# Substitutions in a minibinder against a MarR family regulator

The target is a MarR family transcriptional regulator from Mycobacteriales.

Target sequence: MSDAARQLGDTLRAPLPAAFERLTDSELTELDRLLHDALRRHAANLDAAIDTSLDYVPRLMRPAVKKALGL

Starting binder: SSAERAERLKKAKAIFRILEILVKKKGGDVKEFKKAFKILKKVVPELKPDEILALADQLKKLAKQTKAKNLSKEVNSAAKDLEEIAKAS

Modelled complex:
């Protein structure tokens, strides 16, 4: 299992299926990069919304945000 | 076999989850979705036709949940591509 496949699986919080072994390391790295970019934007957008709204999105909501980001 | 079917379902779920993340996260981008889908299409033929159609149906539902019109259209276009792949299988 290549480092690219392992890294993508970590990003998804799940082992990659065998079918993804047909993808090149470059393709796996591109998928991982796209996911990281999307997850970073989501976290930034959520943080900005929380900051501008108020404190009522507190620690109670953080597990749901982590789940959405943690795959 | 049952084990082979379970493995194909894992493939389909992983494909959908990647695309779902790219669509539902704030700031979803048509170009990013297209790039990911082009790569993921390489592994779609490993699925059985009914499994590909189920994935297409999930994408159609995702498109209906997608507020950004250009992204929603692209997700629905990807579902149509999957339907064509299933017919050719």
């Amino acid at each position: 299992m290549s480092d690219a496949a392992r890294q993508l699986g970590d990003t998804l919080r799940a082992p990659l299926p065998a079918a993804f072994e047909r993808l090149t390391d470059s393709e796996l790295t591109e998928l991982d990069r796209l996911l990281h970019d999307a997850l970073r934007r989501h976290a930034a957008n959520l943080d900005a919304a929380i900051d501008t709204s108020l404190d009522y999105v507190p620690r109670l909501m953080r597990p749901a945000v982590k789940k959405a980001l943690g795959l | 076999s049952s084990a082979e079917r379970a493995e194909r379902l894992k493939k389909a779920k992983a494909i959908f989850r990647i695309l779902e993340i790219l669509v539902k996260k704030k700031g979803g981008d048509v170009k990013e979705f297209k790039k990911a889908f082009k790569i993921l299409k390489k592994v779609v033929p490993e699925l059985k036709p009914d499994e590909i159609l189920a994935l297409a149906d999930q994408l159609k539902k995702l498109a209906k949940q997608t507020k950004a019109k250009n992204l929603s259209k692209e997700v629905n276009s990807a579902a149509k591509d999957l339907e064509e792949i299933a017919k050719a299988s």

Nothing here is measured experimentally; all structures and binding effects are computational predictions.

## 1. A14T+E32A

Looking at A14T+E32A, the predicted binding verdict is favorable against the starting design, our first reference. Binder T14 rests against target P17 and F20, as alanine did. Binder A32 gives up a salt bridge to target R41 and most contact with L34, but also removes a negative charge beside target D37. Either a snugger fit or less repulsion could explain the gain. Both substitutions enter the reference.

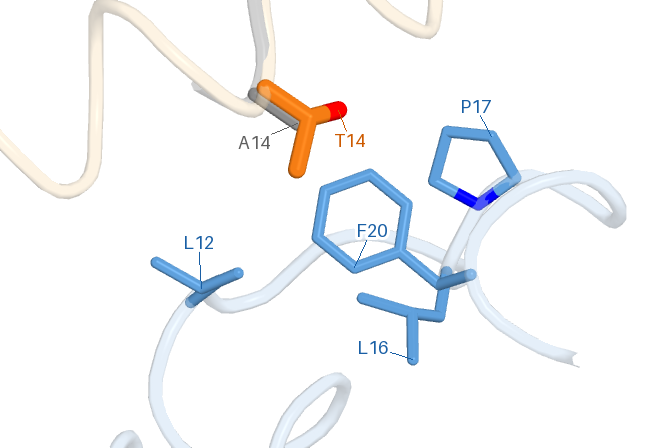
A14T beside target L12, L16, P17 and F20, with the old side chain gray, the new one orange and target residues blue. Each close-up shows one of several predicted models, with close polar atoms joined by dashes; the text follows the consensus of the predictions, so the two can differ.

## 2. E46D

Predicted binding after E46D is tentatively unchanged. The shorter aspartate loses packing against target R22 but retains the salt bridge, suggesting that charge matters more here than reach. The reference keeps E46.

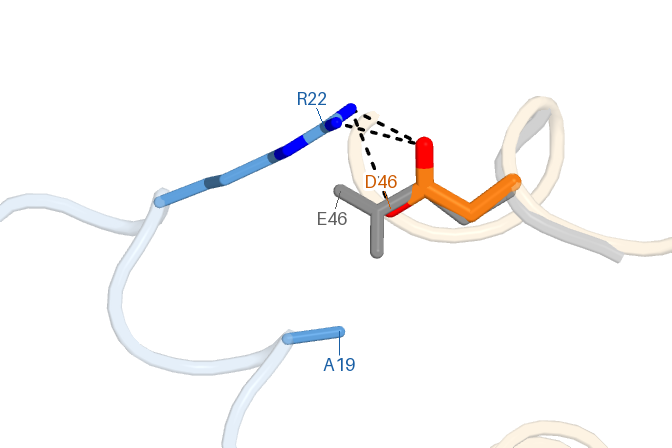
E46D with target A19 and R22.

## 3. R17I+A36I

If R17I+A36I is tested, it is expected to fall far behind the reference. Binder R17 originally grazes target L12, and binder A36 grazes target L31 and L34. The candidate cannot be placed reliably, so contacts cannot explain the loss or assign it to either isoleucine.

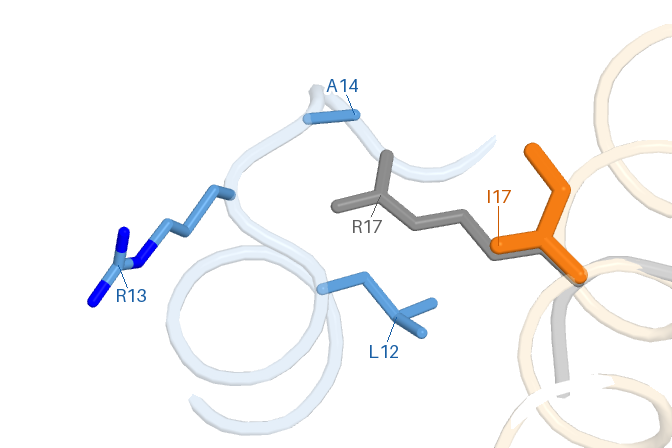
R17I overlaid on the reference pose, near target L12, R13 and A14.

## 4. K35S

For K35S, the computed verdict is neutral. Serine removes a positive charge near target R33 but surrenders most of the packing against target L34. The two effects may cancel, and the reference stands.

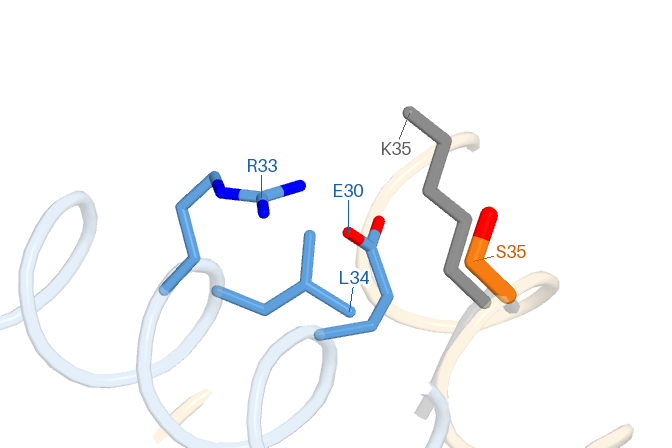
K35S with target E30, R33 and L34.

## 5. K25F

Modelled binding after K25F appears unchanged. Phenylalanine keeps the lysine's contacts with target A38 and L39 and trades H42 for A49, while binder E46 picks up target A19. The lysine's hydrocarbon stem seems to serve as well as a ring, and it stays.

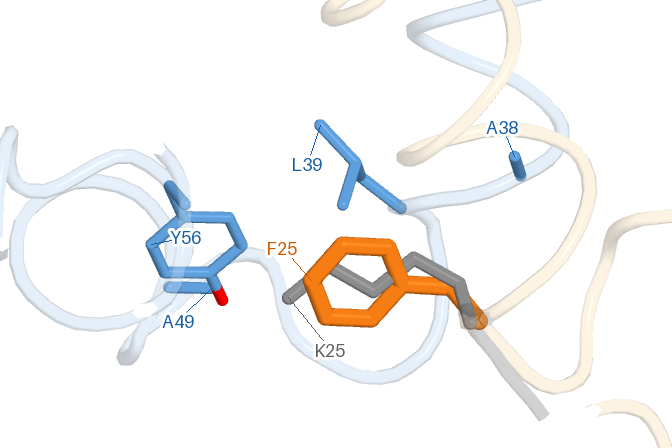
K25F near target A38, L39, A49 and Y56, with the old binder overlaid on the new pose.

## 6. A68N

A68N is predicted to come out level with the reference and is not retained. Neither side chain makes lasting contact with the target from this binder loop, which probably explains the indifference.

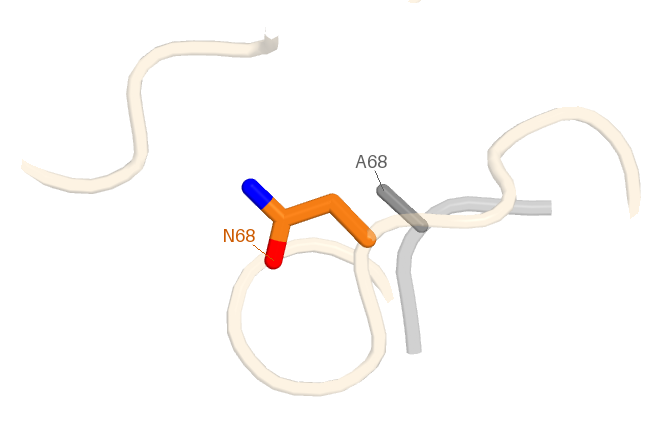
A68N, with no target residue close enough to draw.

## 7. K25I+K42H

Looking at K25I+K42H, the predicted verdict is unfavorable. Binder I25 still meets target A38, L39 and H42. The binder's new H42 stays against target L23, but a hydrogen bond replaces the salt bridge and packing with target E27. Losing that charge pair is a plausible cost, although the pose also shifts and neither substitution is isolated.

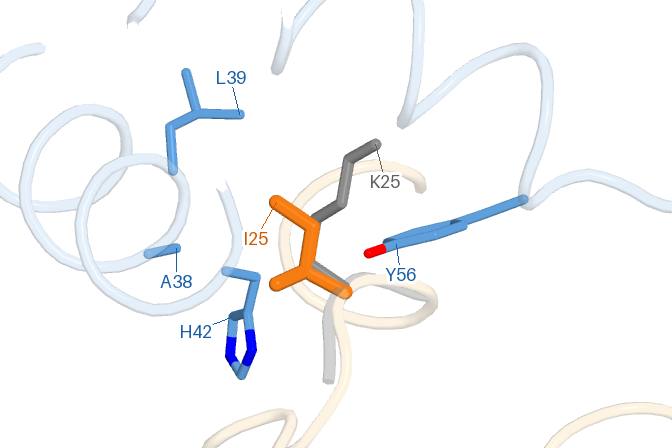
K25I near target A38, L39, H42 and Y56, with the old binder overlaid on the new pose.

## 8. K26E

Binding after K26E is computed to be about the same. Binder K26 lies against target H42 and makes a backbone hydrogen bond to it, whereas glutamate only brushes target N45. The lysine's contacts therefore look dispensable, though the reference remains as it is.

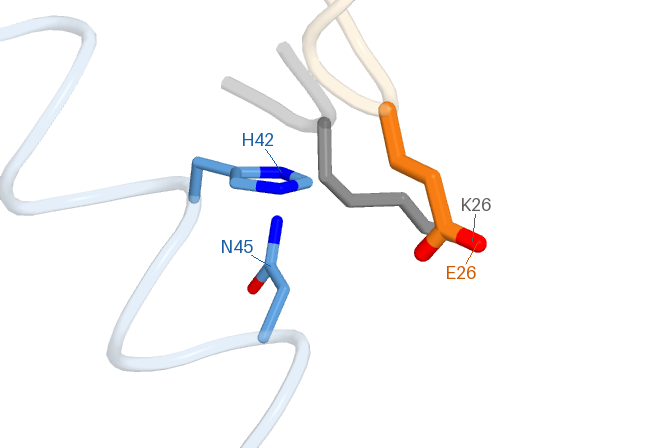
K26E with target H42 and N45.

## 9. L22R+K26R

Put to the test, L22R+K26R is expected to finish far behind the reference. Binder L22 normally nestles against target L34 and L35, and binder K26 against target H42; the candidate has no dependable pose. Since position 26 tolerates even a charge reversal, forcing arginine into the leucine cluster is the likelier cause.

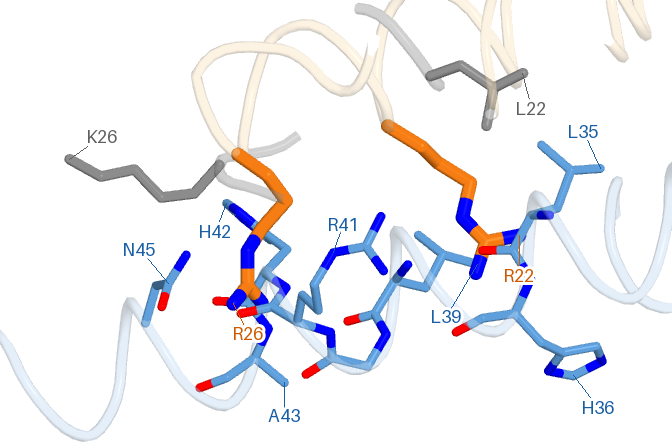
L22R+K26R overlaid on the reference pose, near target residues including L35, L39, R41 and H42.

## 10. K26G

For K26G, the modelled verdict is favorable. The loop's backbone hydrogen bond moves from target H42 to R41, and binder D29 gains a salt bridge to that same arginine. Glycine permits backbone angles that other residues disfavor, which may let the loop settle there. This apparently outweighs the lost packing of binder K26 with target H42 and of binder K25 with target L39. G26 joins the reference.

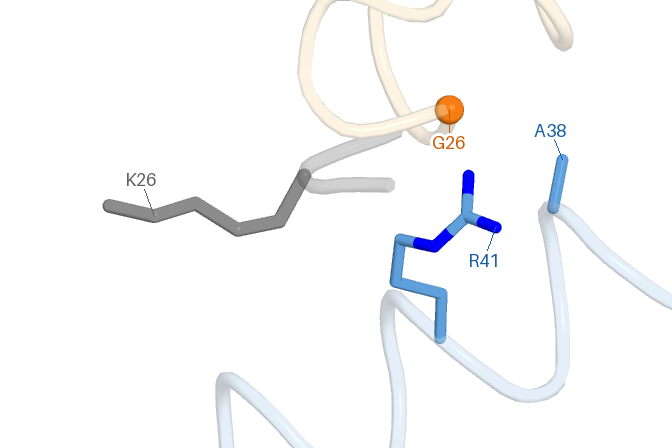
K26G near target A38 and R41, with the old binder overlaid on the new pose.

## 11. I21K

Predicted binding after I21K is sharply reduced. Binder I21 sits against target L35 and L39; lysine keeps L35 but exchanges L39 for target L12. Its charge has no partner among these leucines, so the cost of shedding water probably dominates.

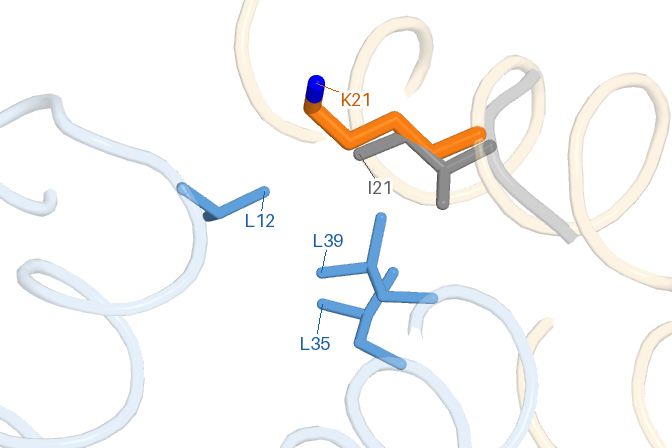
I21K with target L12, L35 and L39.

## 12. G27M+I39K

If G27M+I39K is tested, it is predicted to trail the reference. Binder G27 only skims target R41, whereas methionine reaches target N45, and binder K25 gains target A38. Binder K39 keeps the isoleucine's contacts with target E27, E30 and L31 but loses L23, forming no salt bridge with either glutamate. Poorer hydrophobic packing may be responsible, though the methionine could contribute.

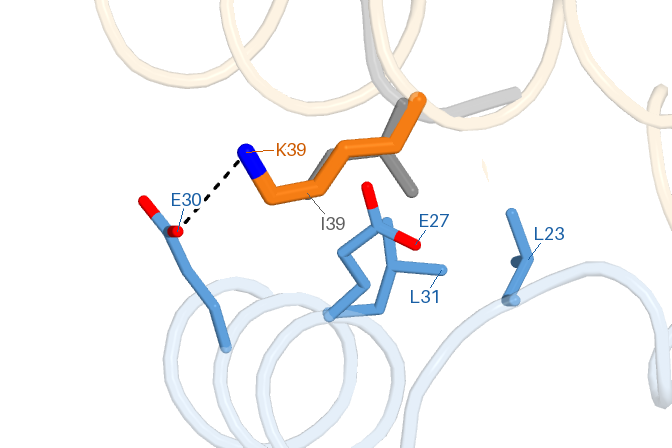
I39K with target L23, E27, E30 and L31.

## 13. A36L

Looking at A36L, the computed verdict is unfavorable. Leucine presses against target L31 and L34, which alanine scarcely reaches, but binder L22 loses its hold on target L34 and L35. The extra bulk seems to prop the surfaces apart, which could also contribute to the R17I+A36I result.

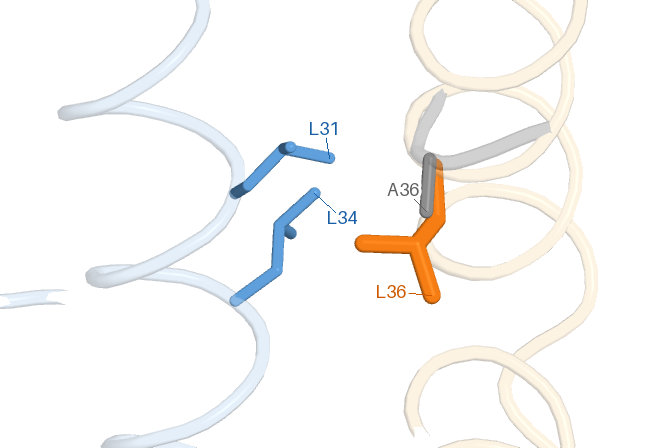
A36L with target L31 and L34.

## 14. I18V+K25H

Modelled binding after I18V+K25H is tentatively reduced. Binder I18 spans target L12, F20 and L35; valine, one carbon smaller, no longer reaches F20. Binder H25 maintains contact with target H42 and adds a hydrogen bond to it. The lost phenylalanine contact is the natural suspect, but the pair leaves that unproven.

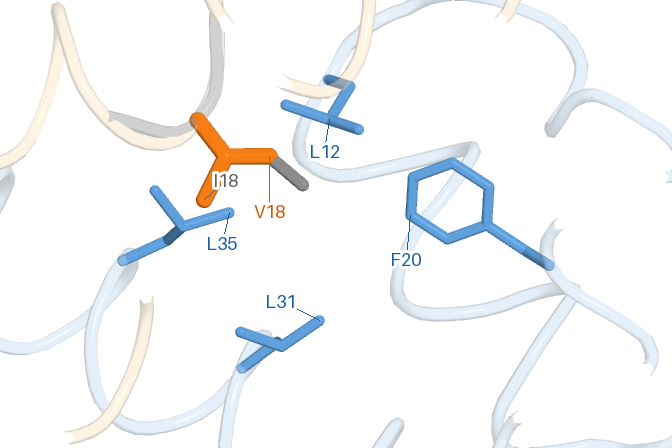
I18V with target L12, F20, L31 and L35.

## 15. K25Y+K35T

K25Y+K35T is expected to finish level with the reference. Binder Y25 adds target A38 to the existing H42 contact, and binder T35 meets target L34 while removing the like charge near R33. Elsewhere, binder E46 gains target A19, but binder E7 loses its hydrogen bond to the backbone of target A18, and binder D29 its bridge to target R41. Gains and losses plausibly balance, and neither substitution is kept.

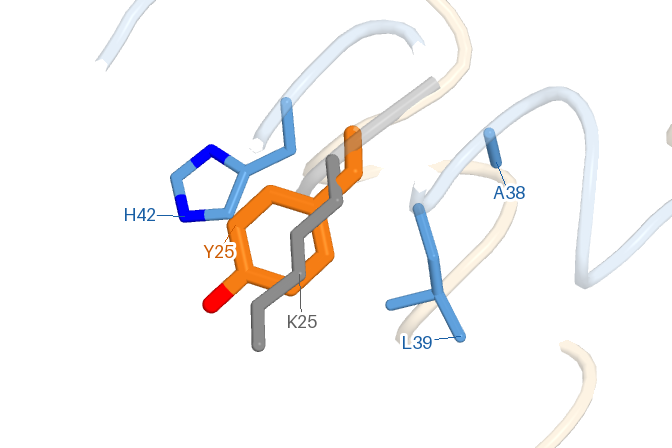
K25Y with target A38, L39 and H42.

## 16. T14N+A36M

For T14N+A36M, the predicted verdict is strongly unfavorable. No trustworthy pose emerges, so only the old contacts guide us. Asparagine brings a more polar group to a site facing target P17 and F20, and methionine adds bulk near target L31 and L34. Crowding would agree with A36L, but either substitution could hurt.

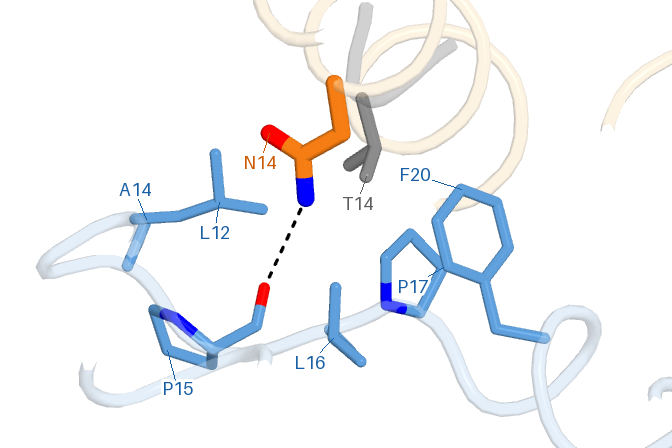
T14N overlaid on the reference pose, near target residues including L12, L16, P17 and F20.

## 17. K11Y+A32F

Computed binding after K11Y+A32F is improved. Binder Y11 keeps the lysine's contact with target A19 and adds P17, proline being a good partner for aromatic rings. Where binder A32 hardly reaches target L34, phenylalanine lies across L34, D37, A38 and R41. Binder K25 regains target A38 and L39, and binder K42 adds a backbone hydrogen bond to target R22, while binder E7 loses its bond to target A18. Broader packing probably explains the gain, though neither ring can be credited alone. Both are carried forward.

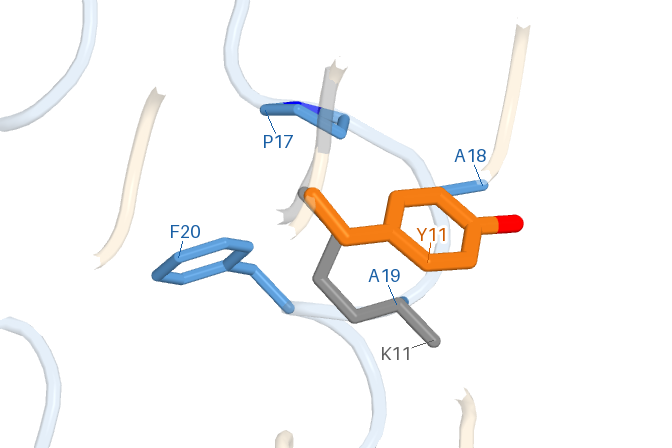
K11Y with target P17, A18, A19 and F20.

## What the target wants from a binder

The best design overall is K11Y+A14T+K26G+E32F. It is predicted to bind far better than the start, with a confidently modelled interface.

Final binder: SSAERAERLKYAKTIFRILEILVKKGGGDVKFFKKAFKILKKVVPELKPDEILALADQLKKLAKQTKAKNLSKEVNSAAKDLEEIAKAS

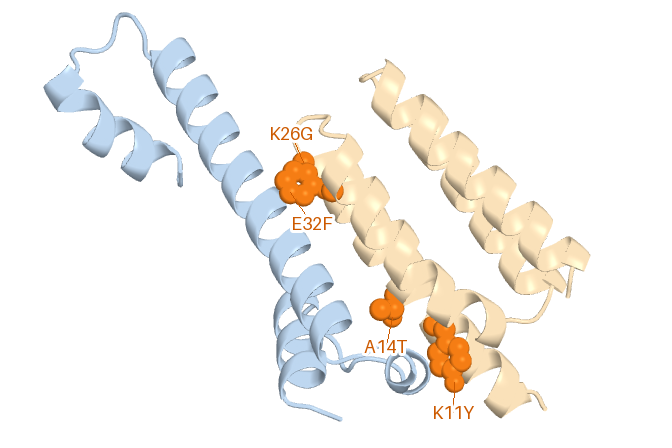
The final complex, with the target pale blue, the binder pale orange and side chains that differ from the start as orange spheres.

The predictions favor a hydrophobic center: binder I15, I18, I21 and L22 on the first helix and I39, L40 and V43 on the second, covering target L12, F20, L23, L31, L34, L35 and L39. Binder positions 15, 40 and 43 are never varied, so their role rests on contacts alone. Binder position 36 does best as a small alanine.

Around that center, the predictions favor binder G26, with D29 paired to target R41, along with threonine at binder position 14 and aromatics at 11 and 32, although those last three are supported only by paired substitutions. They are also consistent with keeping lysine at binder position 42 for target E27 and either acidic residue at 46 for target R22. Binder positions 25, 35 and 68 allow some latitude.

The changes to avoid are charge in the leucine patch, most clearly at binder position 21 and probably at 22, and bulk at 36. Less certainly, the predictions also argue against shortening binder I18 or replacing I39 with lysine.